RsfS is a bacterial ribosomal silencing factor, here from a Deltaproteobacteria bacterium. The binder was an antibody Fv, numbered sequentially along each chain. All structures and outcomes below came from a structural model and remain plausible but untested predictions.

Target sequence: MAPSRGREIREDKGVSLEKSLLVARLMQDKKAQDVVVLDLRELASFTDYFVICTGRSDRQVQAIAEHLEMELRALTFRPTAVEGLGAARWVLMDLGDVVVHIFQKEVREFYDLEGLWSDAPRLDLPPEFQSAGVEEEEDIGTEST

Starting design: VH: EVQLVESGGGLIQPGGSLRLSCAASGLTVSDNNMHWVRQAPGKGLEWVSVLAKSGSASYADSVKGRFTISRNNSKNTLYLQMNSLRAEDTAIYYCARQKHIRLDSWGQGTLVTVSS VL: DIQMTQSPSSVSASVGDRVTITCRASQGFEFLLAWYQQKPGKAPQLLIYAGDSRASGVPPRFSGSGSGTDFTLTITSLQPEDFASYYCQQSNLDGSPTFGGGTKVEIK

Backbone model:
Amino acid sequence: MAPSRGREIREDKGVSLEKSLLVARLMQDKKAQDVVVLDLRELASFTDYFVICTGRSDRQVQAIAEHLEMELRALTFRPTAVEGLGAARWVLMDLGDVVVHIFQKEVREFYDLEGLWSDAPRLDLPPEFQSAGVEEEEDIGTEST
Amino acid sequence: EVQLVESGGGLIQPGGSLRLSCAASGLTVSDNNMHWVRQAPGKGLEWVSVLAKSGSASYADSVKGRFTISRNNSKNTLYLQMNSLRAEDTAIYYCARQKHIRLDSWGQGTLVTVSS
Amino acid sequence: DIQMTQSPSSVSASVGDRVTITCRASQGFEFLLAWYQQKPGKAPQLLIYAGDSRASGVPPRFSGSGSGTDFTLTITSLQPEDFASYYCQQSNLDGSPTFGGGTKVEIK
């Protein structure tokens, strides 16, 4: 009998958390902006984590999504659904225990999923995601474009 | 205590124009995504248009090119300018506030009848 | 974009009955789904959002559920005040909402 979310001992002994952090890292590989991980385990029944980022254009949103899809399939974390890839204003990838959201900025502000789940804890990203040693203004991962 | 009050509906002949107003209190129109949704007599709800807080507008295909959504921030009022009206535009028109992904506040509606 | 098929279009039921209303979406994510109640002559009111969350003041006899692209509103013990039309709504990823065709719930 499978446990239900939000009441019973959740099966997330780090597996879904590590998947979320992997997704956040893969987003950073493509220079996604404003990466956020929301912990929904106490608030929603349909998933454990949201991983949210912003791409600055439809092309970057597509590039982030394609990178995630490729890398996650290689690690056997195959999405059960990927929606929105054509227009790339909001791409949604459903991994079951993790739902990935890749937005253009206006669409992220329009829906404000972070406000809807404002009570959700935000995960602190690992130190390599912080600007302390590598800042976005220093162009250390800079490729033109 | 959000209140949305629509006005400006009435009887108009095909090809005519009307401007609907939605006066808001308990929220600031320019801080919210605001929608028009219509309902033909005896029929279901049909989305018409949204004005995002950013100022971007979107329209249902059935009204694109004929209807214009706008707001006046000093009057805290949303508008729907309806041109080239057709019989199928006959409906009660509601204004609604979007909170995140849901329409959580609705006005009482204003009736538009397009008839010869 | 998303097409919503809502069924049944109407149902007659007695007080105390269980009523089930279904929406099927061409694409669907449970957290994007909302249900609205509209009493005769009144504006719609939010009933359920994010698939299964009840809006403030909505009694527990109303519940939402879903799997894949199939979503259900259930009223477990129909009351006289539940005479209304019910609409599902899902947000398209481009910002526009899509409504189901509606279900009229009649007592008798």

The site spanned strands bearing target W90 and L92 and a largely helical stretch from F110 to L116. The light chain covered the strands, while the heavy chain gathered around the helical stretch.

## Round 1: light L93D

Light L93 in CDR-L3 rested against target E83 and W90. With aspartate there, the design was far inferior by the score, and the model could not place it reliably. A carboxylate probably suited neither the tryptophan ring nor the neighbouring glutamate.

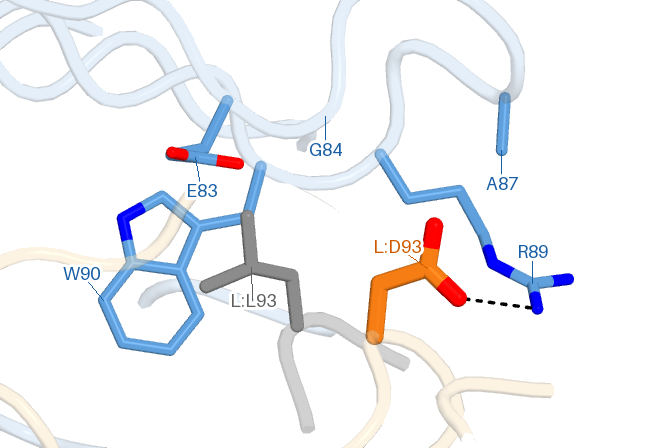
Light L93D near target E83 and W90, with the old side chain gray, the new one orange and target residues blue. The close-ups each come from a single predicted structure, whose polar contacts are dashed; only those that persist from model to model count as bonds in the text.

## Round 2: heavy H100L

Heavy H100 in CDR-H3 hydrogen-bonded to the backbone of target D112 and lay against D112, G115 and L116. The score judged leucine far inferior, and no dependable complex emerged. Leucine's side chain cannot hydrogen-bond, so a polar anchor was presumably lost.

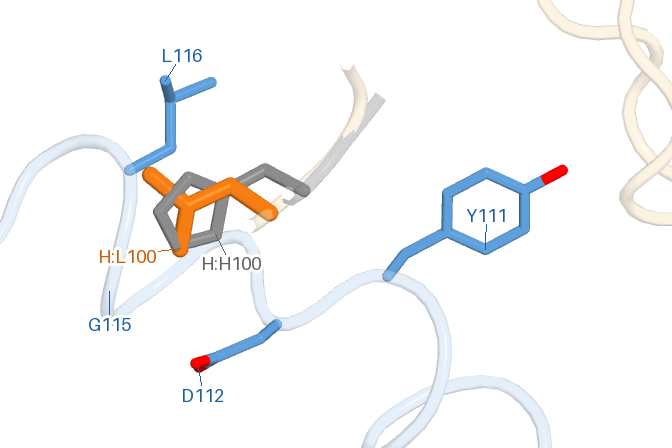
Heavy H100L with target Y111, D112, G115 and L116.

## Round 3: light S53K

Light S53 in CDR-L2 had no consistent contact with the target. The lysine variant was superior by the score and became the incumbent. Its longer side chain only grazed target L43 and W117, too little to explain the gain.

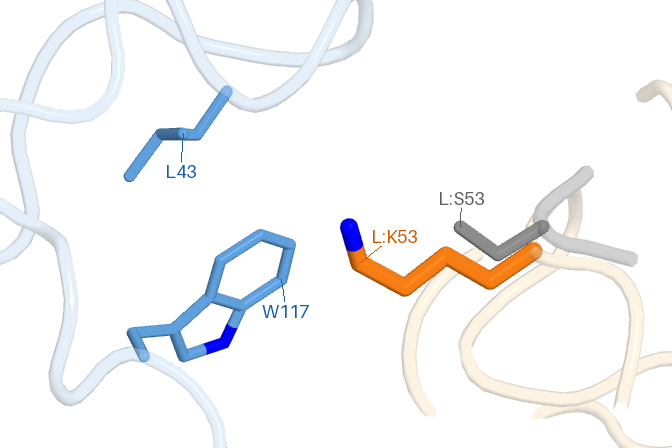
Light S53K beside target L43 and W117.

## Round 4: heavy K53N

Heavy K53 in CDR-H2 just brushed target E109. Asparagine proved far inferior by the score and left the binding mode uncertain. So faint a contact hardly explained this, although lysine may have attracted the glutamate at a distance.

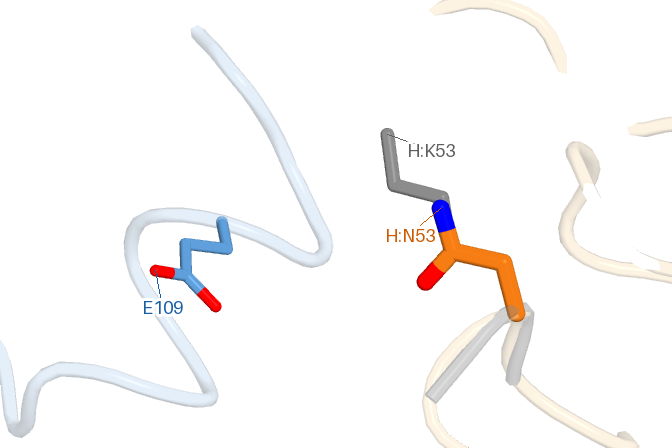
Heavy K53N near target E109, with the variant laid onto the earlier design's pose.

## Round 5: light F29S

Light F29 in CDR-L1 lay across target E83, L92 and D94. By the score, serine was far inferior, and the Fv found no convincing placement. A small polar side chain probably could not replace the ring's broad cover of the strands.

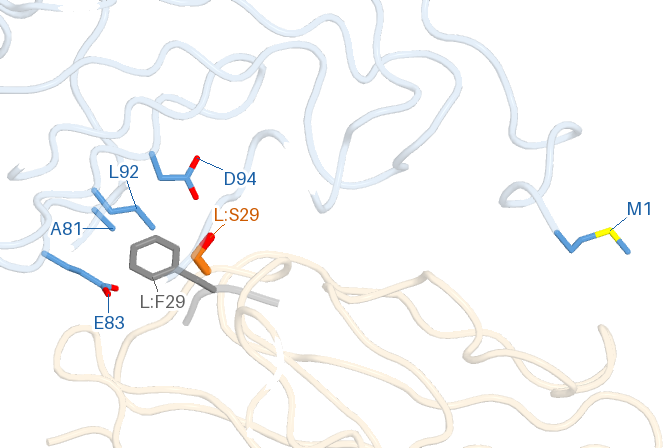
Light F29S with target A81, E83, L92 and D94.

## Round 6: heavy I101L/light L93M

Heavy I101 in CDR-H3 touched target Y111 and L116, while light L93 touched target E83, W90 and L92. The pair of swaps was far superior by the score, and both were carried forward.

Heavy L101 added target L113, which light F31 ceased to touch. Light M93 kept target W90 and L92 and met G84 in place of E83. Heavy H100 also gained a hydrogen bond to the target Y111 backbone. The reshaped hydrophobic side chains may have seated the Fv better, but this round could not apportion the credit.

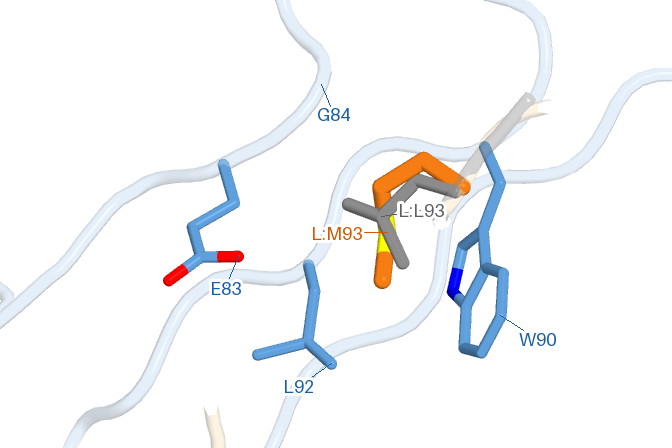
Light L93M with target E83, G84, W90 and L92.

## Round 7: heavy K99R

Heavy K99 in CDR-H3 made no lasting target contact. Arginine left the score essentially level, and the incumbent stood. It too stayed clear of the target, so exchanging positive side chains probably mattered little here.

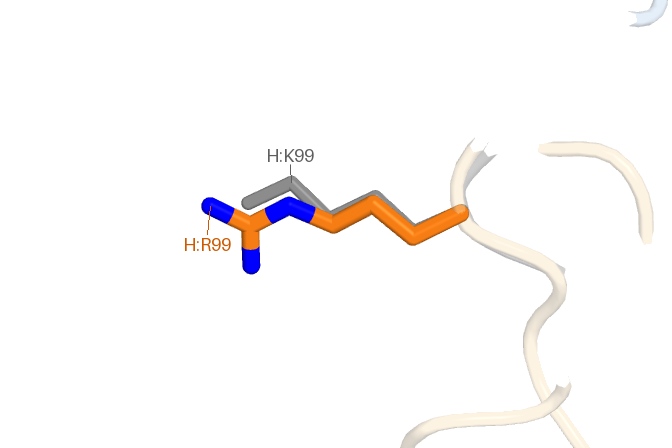
Heavy K99R, with no target residue close enough to draw.

## Round 8: light M93L

This swap restored leucine where light M93 met target G84, W90 and L92, leaving heavy L101 in place. The result was far inferior by the score. Leucine retained target W90 and L92 but traded G84 for E83. Methionine therefore mattered in this background, perhaps because its flexible, unbranched chain fitted a surface that branched leucine and charged aspartate did not.

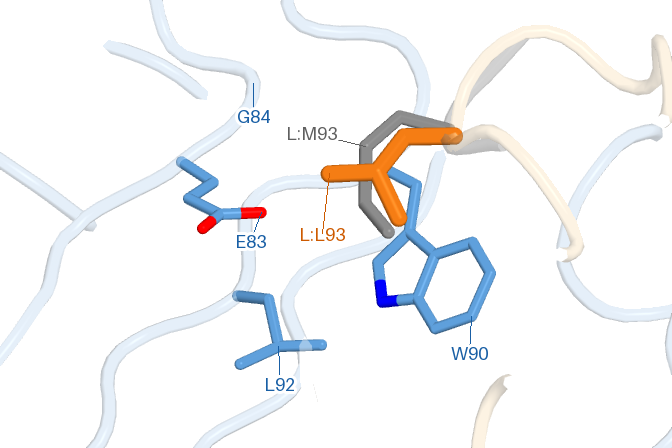
Light M93L with target E83, G84, W90 and L92.

## Round 9: light F31R

Light F31 in CDR-L1 nestled among target F46, F50, L92, H101 and W117. Arginine made the design far inferior by the score, with no trustworthy bound arrangement. This largely aromatic pocket probably offered little compensation for burying a charge.

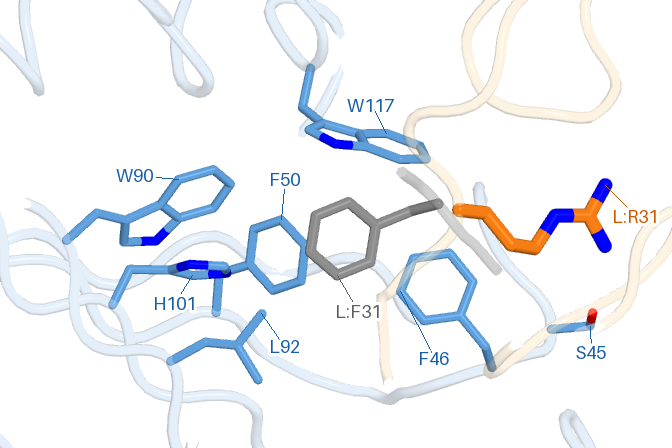
Light F31R among target F46, F50, L92, H101 and W117.

## Round 10: light G28N/F29W

In CDR-L1, the backbone of light G28 hydrogen-bonded to target E83, and light F29 covered target A81, E83, L92 and D94. The combination was inferior to the incumbent by the score. Tryptophan kept the ring's contacts and added a hydrogen bond to target D94, but light N28 lost hold of the target. Either the loss of glycine's flexibility or the bulkier ring could have been responsible.

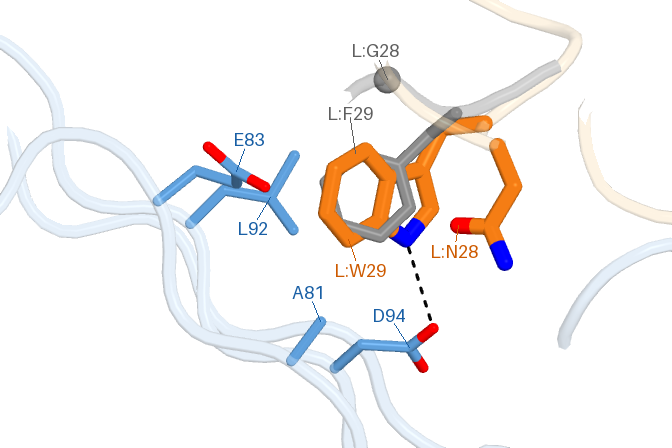
Light G28N/F29W with target A81, E83, L92 and D94.

## Round 11: light G95M

Light G95 in CDR-L3 made a backbone hydrogen bond to target Y111. Methionine was superior by the score, giving a new incumbent. The hydrogen bond disappeared, but the side chain settled against target V107 and F110. Covering this hydrophobic helical surface apparently outweighed the loss.

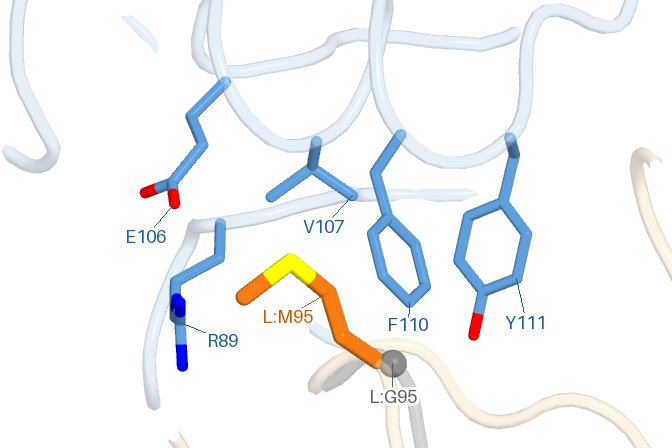
Light G95M with target V107, F110 and Y111.

## Round 12: light N92R

Light N92 in CDR-L3 also hydrogen-bonded to target Y111 through its backbone. The score barely distinguished arginine from the incumbent, and the swap was not kept. The bond persisted, as might be expected of a contact that needed no particular side chain.

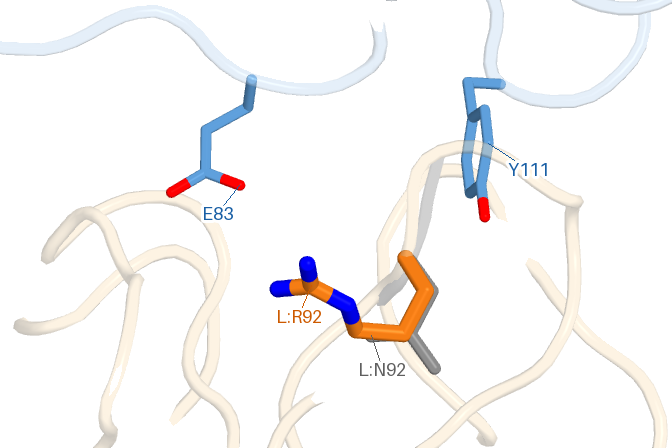
Light N92R near target E83 and Y111.

## Round 13: heavy S56T/light D52E

Heavy S56 in CDR-H2 hydrogen-bonded to target E106, and light D52 in CDR-L2 skimmed target S45. Together the swaps were roughly equivalent to the incumbent by the score, and neither was retained.

Threonine kept the bond and added packing against target E106. Glutamate hydrogen-bonded to target S45, including its backbone, and touched F46. Light E30 and F31 also gained contact with target F46 and W90, respectively. The extra contacts brought no evident benefit, possibly because the new polar bonds merely replaced bonds to water.

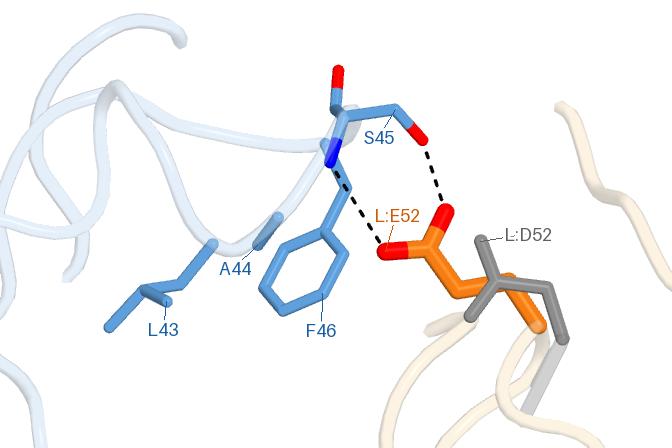
Light D52E with target S45 and F46.

## Round 14: light F29L

Light F29 still spanned target A81, E83, L92 and D94. Leucine came out far inferior by the score and made no stable target contact. Light E30 instead met target L92 and D94, bringing like charges together. Light F31 lost target L92, while heavy H100 lost its bond to the target Y111 backbone and its packing on D112. Considered alongside serine, leucine suggested that a flat ring, beyond hydrophobicity alone, held this loop in position.

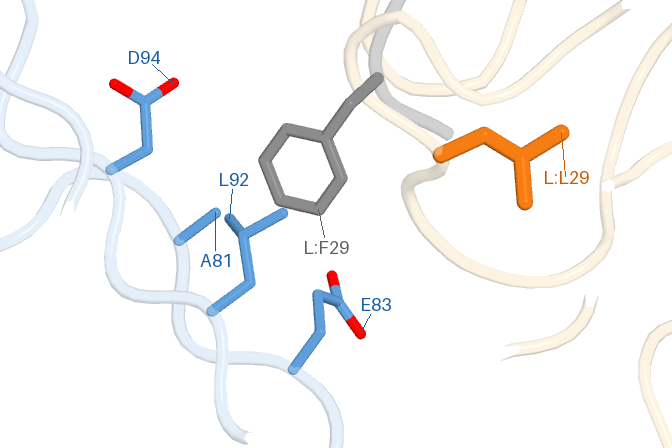
Light F29L with target A81, E83, L92 and D94.

## The resulting design

The best design was the incumbent from round 11, carrying heavy I101L and light S53K/L93M/G95M. It was far superior to the start by the score, and its interface was predicted with confidence.

Final design: VH: EVQLVESGGGLIQPGGSLRLSCAASGLTVSDNNMHWVRQAPGKGLEWVSVLAKSGSASYADSVKGRFTISRNNSKNTLYLQMNSLRAEDTAIYYCARQKHLRLDSWGQGTLVTVSS VL: DIQMTQSPSSVSASVGDRVTITCRASQGFEFLLAWYQQKPGKAPQLLIYAGDKRASGVPPRFSGSGSGTDFTLTITSLQPEDFASYYCQQSNMDMSPTFGGGTKVEIK

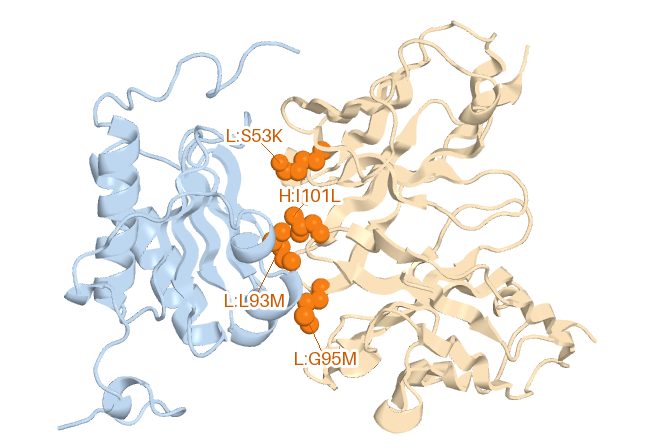
The final complex, with the target pale blue, the binder pale orange and side chains differing from the start as orange spheres.

On the target's strands, the predictions favored phenylalanine at light 29 over target A81, E83, L92 and D94, phenylalanine at light 31 in the aromatic pocket, and methionine at light 93 against target W90 and L92. Along the helical stretch, they favored methionine at light 95 against target V107 and F110, and histidine at heavy 100 bonding to the target backbone. Leucine at heavy 101 fitted among target Y111, L113 and L116, though its own benefit was not established. Lysine was preferred at position 53 of both chains, despite scant contact.

The predictions argued against charge at light 31 or 93, smaller non-aromatic residues at light 29, the light G28N/F29W pair, and removing the hydrogen-bonding side chain at heavy 100. Additional polar contacts at the rim offered no clear advantage.